Changing a Helical Minibinder Against a RelE/ParE Family Toxin

The target is a type II toxin-antitoxin system toxin of the RelE/ParE family, from Streptomyces.

Target sequence: MYKLRYSPPVEAVWDSLPDQARDEFTRAIAAACDDPWKHTKPRGEDPRDVRRILHLQHTVAGLLIMEAATFGRIYVDSLDYLS

Starting binder, the first baseline: ESTVEKLLKKLKKILKKLESGESSSDDDEAVKIMSELNQVIEAVKEIEKKDQKDDSIEEIKKVIYDVIQLLRKPHPSESDSWIVDDFLEELKEL

Predicted structure:
């Protein structure tokens, strides 16, 4: 289980999303917090790259995985609406 | 060589890289440094969880603080800055 972190700019985008896009992203990010390696794609070709892409129908987000012995963290470092 | 000494050596290597300015504009290197710093912070948490009072732990915390301050230098991406601020808040909890 990973703790979710996001910046005020990302939070503003998240809150401004149309309902369909926000619901889609919220469900996807919850799945990523359960298992980010399964539910995201690496930014490049290295499957172990901690920089992840969450590309959905209505949004694309950049994520950064920080592993830890007890709790990992996922940082949402970008969130863009795909109209 | 103790766990604490290994951590301090790793931190001093990171600090040397940052002081040289080599990694200030390279996103891949910055992510690598943040990942290594996170691993050190988590190791310190585990050592303190075992209630081990060690002056070397305080030295490690001071070096971690110095590394964090160097990472906070102006960066084109705001996302990296706020993540480094999150590391600083984690350190203050120690």
């Amino acid at each position: 289980m990973y703790k979710l972190r996001y910046s005020p700019p990302v939070e503003a985008v998240w809150d401004s999303l149309p309902d369909q896009a926000r619901d889609e992203f919220t469900r996807a990010i919850a799945a990523a917090c359960d298992d980010p390696w399964k539910h995201t794609k690496p930014r490049g070709e290295d499957p172990r790259d901690v920089r992840r892409i969450l590309h959905l129908q209505h949004t694309v987000a950049g994520l950064l995985i920080m592993e830890a012995a007890t709790f990992g963290r996922i940082y949402v470092d970008s969130l863009d609406y795909l109209s | 060589e103790s766990t604490v000494e290994k951590l301090l050596k790793k931190l001093k290597k990171i600090l040397k890289k940052l002081e040289s300015g080599e990694s200030s504009s390279d996103d891949d290197e910055a992510v690598k440094i943040m990942s290594e710093l996170n691993q050190v912070i988590e190791a310190v948490k585990e050592i303190e969880k075992k209630d081990q009072k060690d002056d070397s732990i305080e030295e490690i915390k001071k070096v971690i603080y110095d590394v964090i301050q160097l990472l906070r230098k102006p960066h084109p991406s705001e996302s990296d800055s706020w993540i480094v601020d999150d590391f600083l808040e984690e350190l203050k909890e120690l």

Everything here, structures and outcomes alike, is computed rather than measured: the verdicts come from a model's own confidence in the interface, and whether any of these designs really binds is unknown.

1. Is complex formation with the target favoured or disfavoured by S35L, E78P and D86S together? Ser35 sits on the binder's helix 2, Glu78 and Asp86 on its helix 4. The model does not place the starting binder firmly enough to say what any of them touches. Neither, by prediction; formation is essentially unaffected, and the baseline stays as it is. The variant isn't placed reliably either, so the contacts offer no explanation. Proline often disturbs a helix and leucine often helps a buried surface, but three replacements made at once can hide opposing effects.

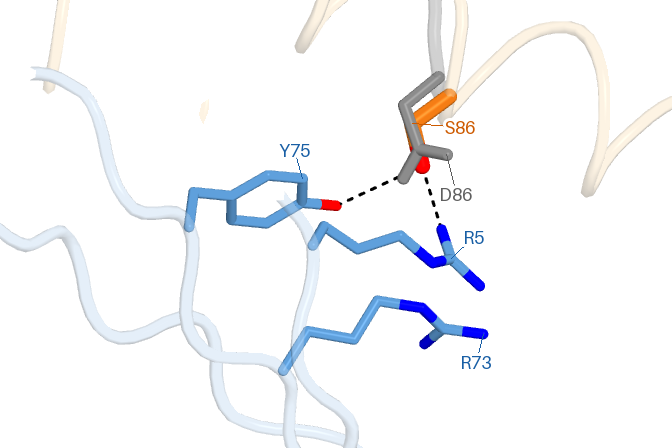
Close-up of D86S near the target's Arg5, Arg73 and Tyr75, with the old side chain in gray, the new one orange and the target's residues blue. The close-ups each come from a single predicted structure, whose polar contacts are dashed; some don't hold up in repeat predictions, and the text doesn't count them.

2. What's the binding verdict on E42R plus I83L? Glu42 is on helix 2 and Ile83 on helix 4, and in the baseline neither has a contact that can be trusted. Unfavorable: weaker binding is predicted, and neither replacement is kept. The new residues have no dependable contacts. E42R reverses a charge, while I83L only reshapes a greasy side chain, so the charge reversal is the more drastic change. The pair still can't be separated here.

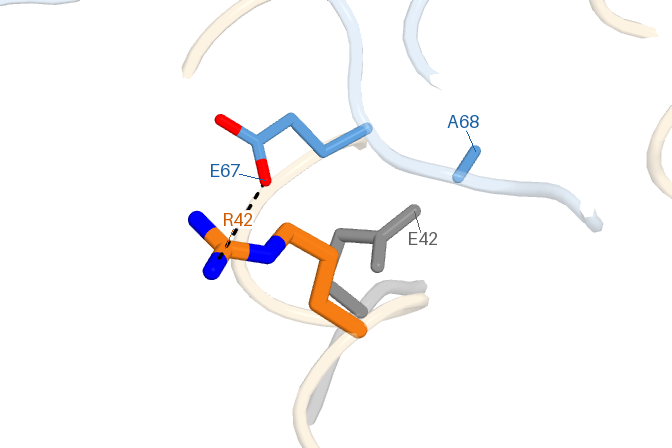
Close-up of E42R near the target's Glu67 and Ala68, with the old binder laid onto the new pose.

3. Quick sanity check on D86L: gain, loss, or wash? This time Asp86, on helix 4, changes alone. Its surroundings in the baseline are still unsettled. Loss, according to the model, so Asp86 remains. No reliable contact appears for Leu86. Leucine gives up a negative charge, and that may matter on a target surface that carries arginines, though the uncertain placement keeps this a tentative inference.

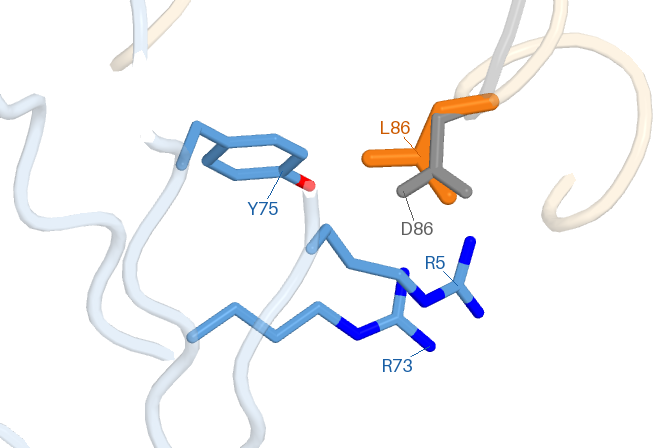
Close-up of D86L near the target's Arg5, Arg73 and Tyr75.

4. Is complex formation with the target favoured or disfavoured by V31E? Val31 is a small, greasy residue on helix 2, with no contact yet established. Disfavoured, the model predicts, and valine stays in the baseline. Glu31 gains no dependable partner. A likely reason is that a charged side chain is costly to bury where a nonpolar one was, whether against the target or within the binder itself.

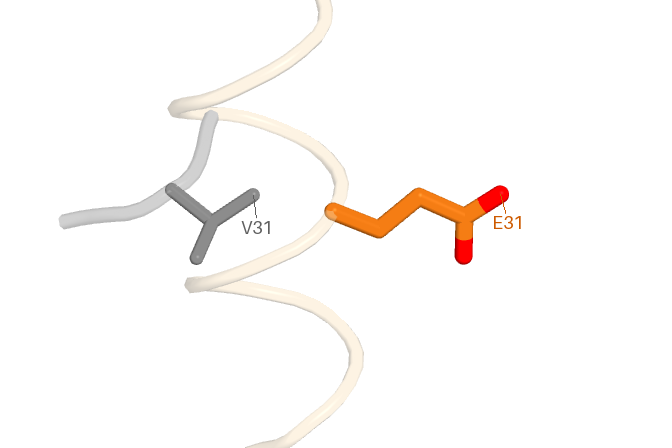
Close-up of V31E, with the old binder laid onto the new pose; no target residue is close enough to be drawn.

5. What's the binding verdict on D86F? Position 86 on helix 4 now trades its aspartate for a large aromatic ring, again as a single replacement. As before, the baseline gives no firm account of what Asp86 touches. Unfavorable: weaker binding is predicted, and the baseline is unchanged. Phe86 has no trustworthy contact. Like leucine, phenylalanine removes the acid, so bulk and greasiness do not seem to make up for the lost charge.

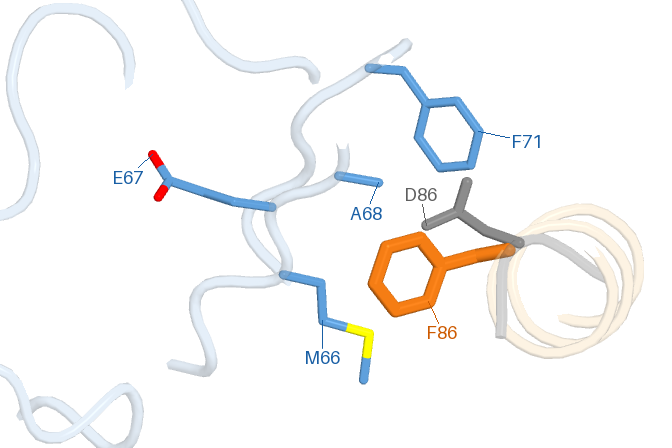
Close-up of D86F near the target's Met66, Glu67, Ala68 and Phe71, with the old binder laid onto the new pose.

6. Quick sanity check on E46S with D86I: gain, loss, or wash? Glu46 lies on helix 2 and Asp86 on helix 4, and neither has a settled contact in the baseline. Loss, in the model's estimate, and both acids are retained. The new side chains aren't reliably placed. Both replacements remove a negative charge, which may suit an arginine-bearing target less well, but the trial can't say which one costs more.

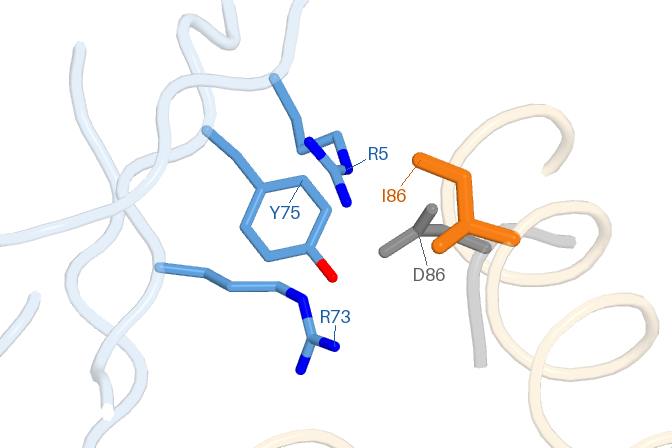
Close-up of D86I near the target's Arg5, Arg73 and Tyr75.

7. Is complex formation with the target favoured or disfavoured by S79Y, W82L and D86I? All three positions are on helix 4, so this variant rewrites much of one helix, and the baseline shows no firm contacts for any of them. Disfavoured, by prediction; none is carried forward. The contacts remain unresolved. The variant loses both tryptophan's broad aromatic surface and aspartate's charge, either of which could hurt, and the blame can't be divided.

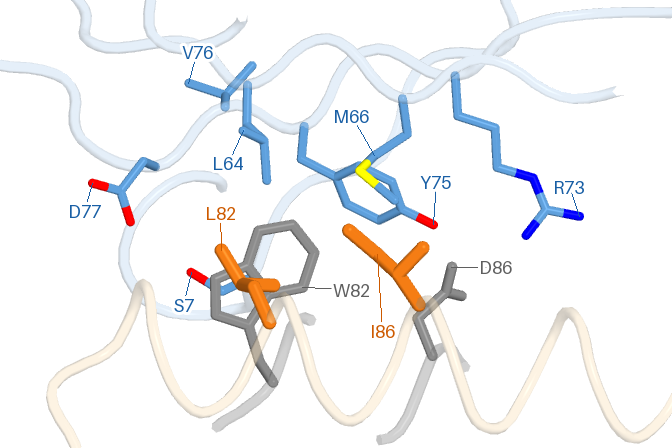
Close-up of W82L and D86I near the target's Ser7, Leu64, Met66, Arg73, Tyr75, Val76 and Asp77.

8. What's the binding verdict on S35T, E42N and E90R? Ser35 and Glu42 are on helix 2, Glu90 near the end of helix 4. Their baseline contacts are undefined. Unfavorable: weaker binding is expected, and the baseline holds. No dependable contact forms. Two of the three replacements remove an acid, and E90R puts a positive charge in its place, a poor match if it lies near the target's arginines. That is only a possibility, since the three came together.

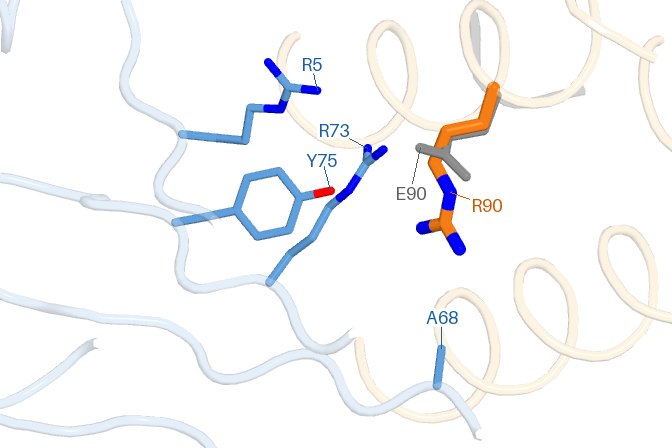
Close-up of E90R near the target's Arg5, Ala68, Arg73 and Tyr75.

9. Quick sanity check on N38D, W82S and D86Y: gain, loss, or wash? Asn38 is on helix 2, Trp82 and Asp86 on helix 4, all without an assigned contact in the baseline. Loss, the model predicts, and all three are dropped. The new side chains are no better defined. W82S swaps a large aromatic for a tiny polar residue, a plausible source of trouble, but the other two replacements may contribute as well.

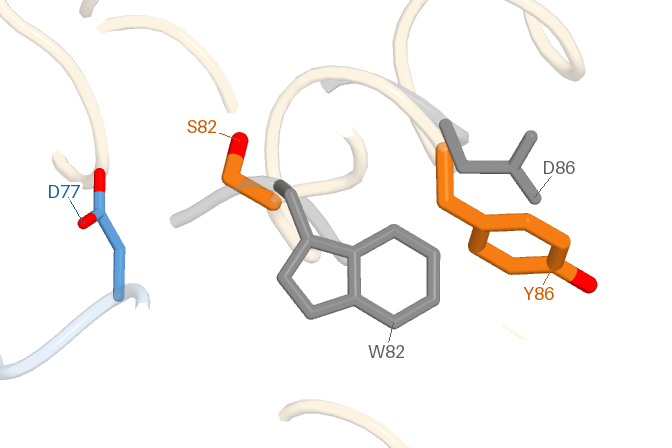
Close-up of W82S and D86Y near the target's Asp77, with the old binder laid onto the new pose.

10. Is complex formation with the target favoured or disfavoured by E90I? Glu90, on helix 4, is replaced alone, and its baseline contacts are still unclear. Favoured, by prediction, and the variant becomes the new baseline, so Ile90 is carried forward. The model now places the binder with confidence, and Ile90 rests against the target's Arg73. Isoleucine can lie along the nonpolar part of arginine's long side chain, which probably helps, although an acid there might have seemed the natural partner.

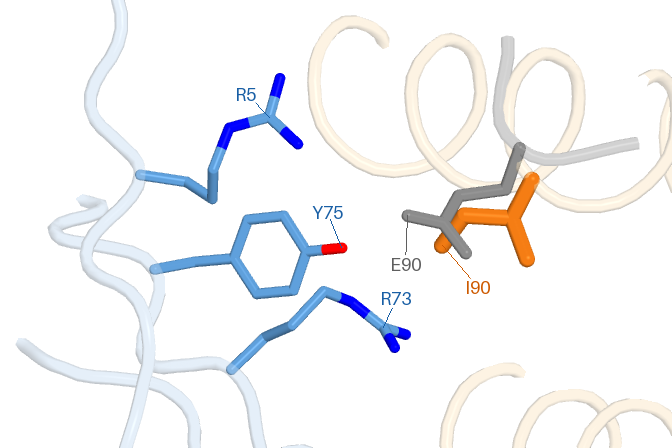
Close-up of E90I near the target's Arg5, Arg73 and Tyr75.

11. What's the binding verdict on D80L plus W82F? Both sit on helix 4. In the baseline, Asp80 lies near the target's Asp77, two negative charges facing each other, while Trp82 covers Arg5, Tyr6, Ser7, Tyr75 and Val76. Favorable: stronger binding is predicted, and both replacements join the baseline. Leu80 has no steady contact with the target, whereas Phe82 still covers Arg5, Tyr6, Ser7 and Tyr75. Elsewhere, Val31 now meets Leu64 and Ser79 meets Asp77. Removing the repulsion at position 80 is a likely benefit, but the two replacements were not tested apart.

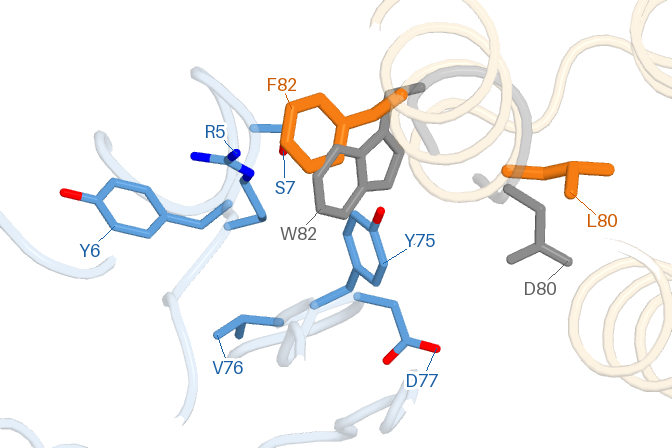
Close-up of W82F and D80L near the target's Arg5, Tyr6, Ser7, Tyr75, Val76 and Asp77.

12. Quick sanity check on N38H, E42D and F82I: gain, loss, or wash? On helix 2, Asn38 rests on Met66 and hydrogen-bonds to Arg73 and to the backbone of Glu67; Glu42 sits against Ala68 and hydrogen-bonds to the backbone of Ala69. On helix 4, Phe82 covers Arg5, Tyr6, Ser7 and Tyr75. Loss, and a large one by prediction, so the baseline stands. The model no longer places the binder reliably, and all those contacts become uncertain. Each replacement alters a residue with several contacts, so the damage can't be assigned to one.

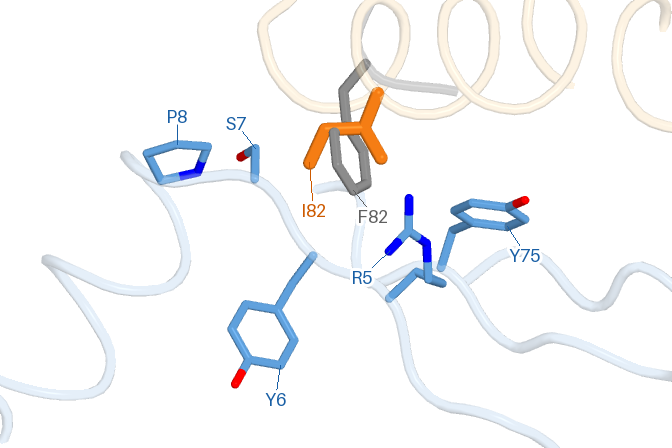
Close-up of F82I near the target's Arg5, Tyr6, Ser7, Pro8 and Tyr75.

13. Is complex formation with the target favoured or disfavoured by V31A, M34T and E42Y? All are on helix 2. Val31 touches Arg51 and Leu64, Met34 only grazes Met66, and Glu42 keeps its contact with Ala68 and its hydrogen bond to the backbone of Ala69. Strongly disfavoured, the model predicts, and none is kept. Confident placement is lost again. Two nonpolar side chains shrink or turn polar while an acid becomes a bulky ring, so a combined loss of fit is plausible.

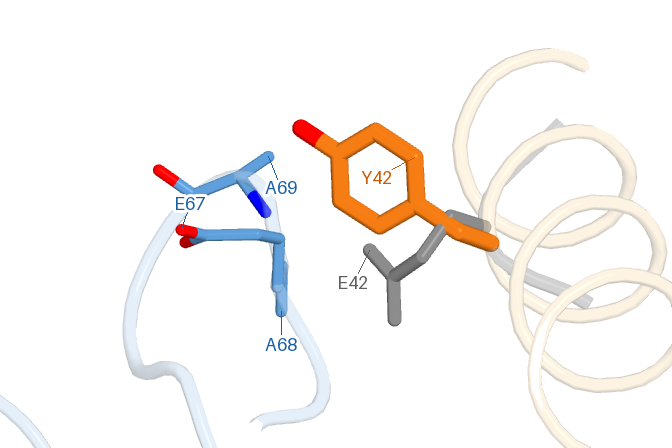
Close-up of E42Y near the target's Glu67, Ala68 and Ala69, with the variant laid onto the earlier design's pose.

14. What's the binding verdict on S35Q plus I60S? Ser35, on helix 2, makes only slight contact with Val50 and Met66. Ile60, on helix 3, has no steady contact with the target. Unfavorable: weaker binding is predicted, and the baseline is kept. Gln35 actually gains contacts, resting on Met66 and hydrogen-bonding to the backbone of Ile65. But Phe87 loses Tyr75 and Ile90 loses Arg73, which may outweigh that gain. I60S could also weaken the binder's own packing, something these contacts wouldn't show.

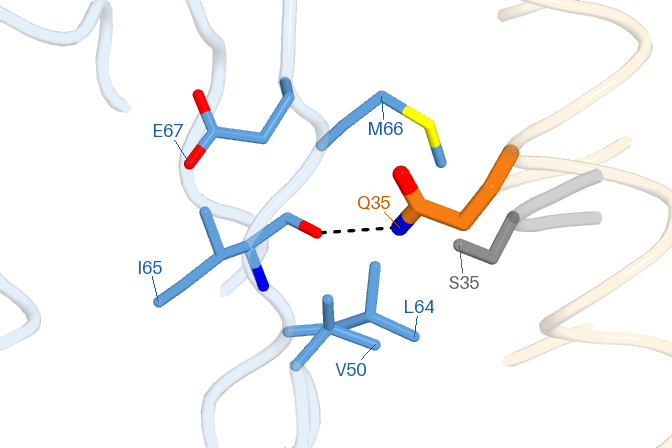
Close-up of S35Q near the target's Val50, Leu64, Ile65, Met66 and Glu67.

15. Quick sanity check on E42S: gain, loss, or wash? Glu42 on helix 2 is now tested alone. It rests on Ala68 and hydrogen-bonds to the backbone of Ala69. Loss, by prediction, and glutamate stays. Ser42 still touches Ala68, but the hydrogen bond is gone. Serine is shorter and uncharged, so it probably can't reach as glutamate does.

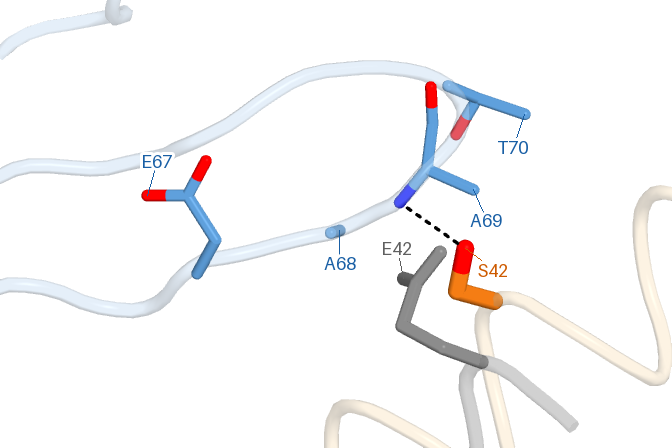
Close-up of E42S near the target's Glu67, Ala68, Ala69 and Thr70.

16. Is complex formation with the target favoured or disfavoured by N38L? Asn38, on helix 2, touches Met66 and hydrogen-bonds to Arg73 and to the backbone of Glu67. Disfavoured, the model predicts, so asparagine remains. Leu38 spreads over Met66, Glu67 and Phe71, yet it can't form either hydrogen bond. Nearby, Met34 and Glu42 pick up contacts, while Val31 loses Arg51 and Phe87 loses Tyr75. More greasy contact apparently doesn't repay the lost polar ones.

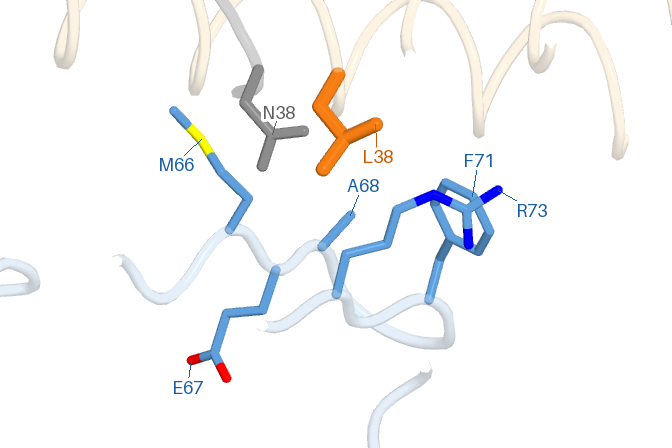
Close-up of N38L near the target's Met66, Glu67, Ala68, Phe71 and Arg73.

17. What's the binding verdict on E42S plus I83V? Glu42 has the contacts already described, and Ile83 on helix 4 rests on Tyr75. Unfavorable: weaker binding is predicted, and both are set aside. Ser42 keeps Ala68 but again loses the hydrogen bond to Ala69's backbone. Val83 touches Leu64 as well as Tyr75, and Lys45 and Glu46 gain contacts with Phe71 and Thr70. Since E42S alone is also predicted to weaken binding, it probably contributes here; the effect of I83V stays unclear.

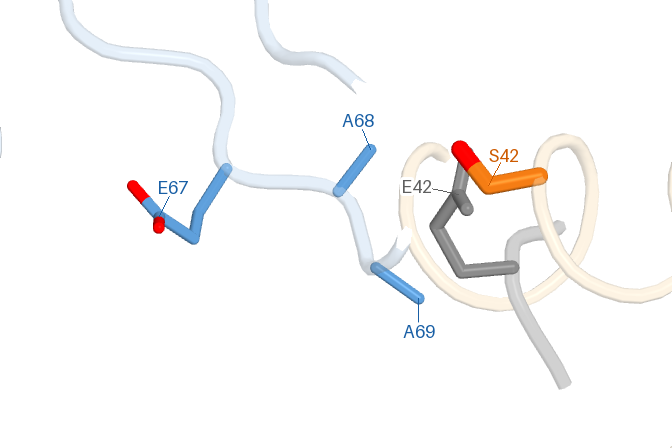
Close-up of E42S near the target's Glu67, Ala68 and Ala69.

18. Quick sanity check on S35R, H75F and E78S: gain, loss, or wash? Ser35 on helix 2 lightly meets Val50 and Met66, His75 in a loop has no steady contact, and Glu78 on helix 4 only grazes Pro9. Gain, by prediction, and all three enter the baseline. Arg35 now rests more fully on Val50 and Met66, perhaps through the nonpolar length of its side chain. Phe75 and Ser78 have no steady contact with the target. Leu80 and Phe82 reach Asp77 and Asp86 reaches Arg5, though Phe87 loses Tyr75. Which replacement deserves the credit is unknown.

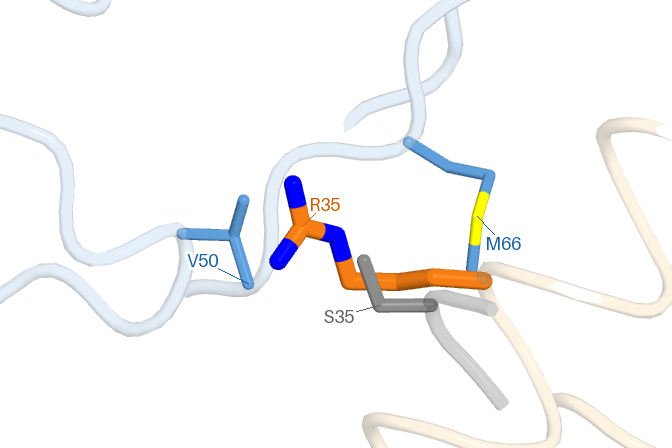
Close-up of S35R near the target's Val50 and Met66.

19. Is complex formation with the target favoured or disfavoured by N38L plus I83V? In the new baseline, Asn38 still touches Met66 and hydrogen-bonds to Arg73 and Glu67's backbone, and Ile83 still rests on Tyr75. Disfavoured, by prediction, and neither is adopted. Leu38 covers Met66, Glu67, Ala68 and Phe71 but gives up the hydrogen bonds, while Val83 keeps Tyr75. Glu42 gains contacts with Ala69 and Thr70. As N38L is also predicted to do worse alone, those lost polar contacts are again a reasonable suspect.

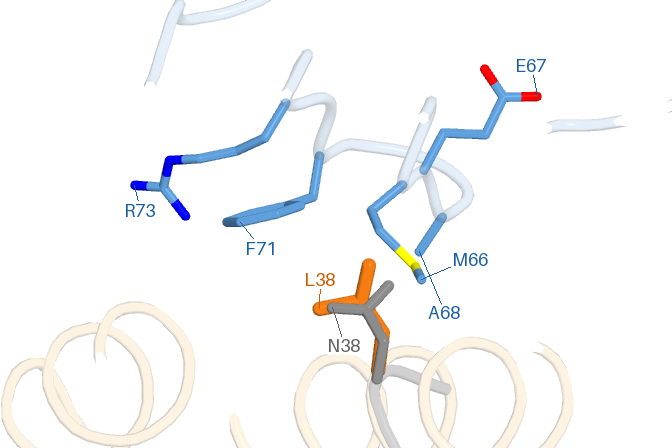
Close-up of N38L near the target's Met66, Glu67, Ala68, Phe71 and Arg73.

The best design overall is the variant from paragraph 18, which carries E90I, D80L, W82F, S35R, H75F and E78S. It is predicted to be far better than the starting binder.

Final binder: ESTVEKLLKKLKKILKKLESGESSSDDDEAVKIMRELNQVIEAVKEIEKKDQKDDSIEEIKKVIYDVIQLLRKPFPSSSLSFIVDDFLEILKEL

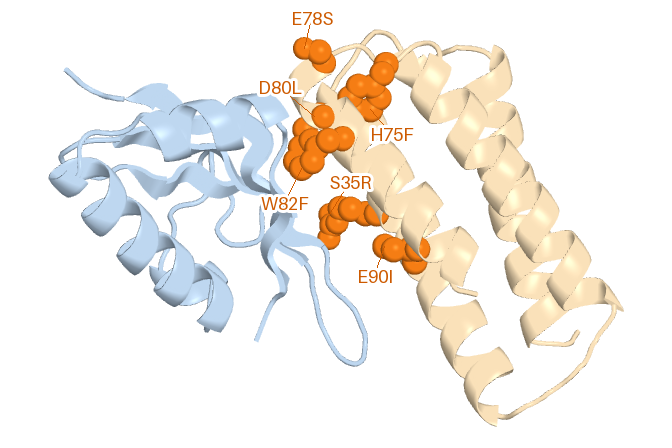
The whole final complex, with the target in pale blue, the binder in pale orange and the side chains that differ from the start as orange spheres.

What does this target want from a binder? The predictions favor two helices that each mix greasy and polar contacts. On helix 2, position 38 favors asparagine, which hydrogen-bonds to Arg73 and to Glu67's backbone; leucine does worse even while touching more. Position 42 favors glutamate, which reaches Ala69's backbone. Serine alone is worse there, and every other replacement tried came in a losing combination. Position 31 favors a nonpolar valine against Leu64, and a charge there is predicted to hurt. Arginine at 35 suits Val50 and Met66, though it arrived with two other changes.

On helix 4, position 82 favors a broad aromatic over Arg5, Tyr6, Ser7 and Tyr75; leucine, serine and isoleucine appeared only in losing combinations. Position 86 favors aspartate, which in the final model forms salt bridges with Arg5 and Arg73. Leucine and phenylalanine are each worse alone, although those tests came before the binder was confidently placed. Position 90 favors isoleucine against Arg73, the clearest single gain. Position 83 holds isoleucine against Tyr75, but its alternatives were never tested alone.

The things to avoid follow from this: an acid at position 80, facing the target's Asp77; giving up the hydrogen bonds at 38 and 42 for greasy or shorter side chains; and removing the acid at 86. Asp28, which pairs with Arg43 and Arg51 in the final model, was never varied, so its importance remains an open question.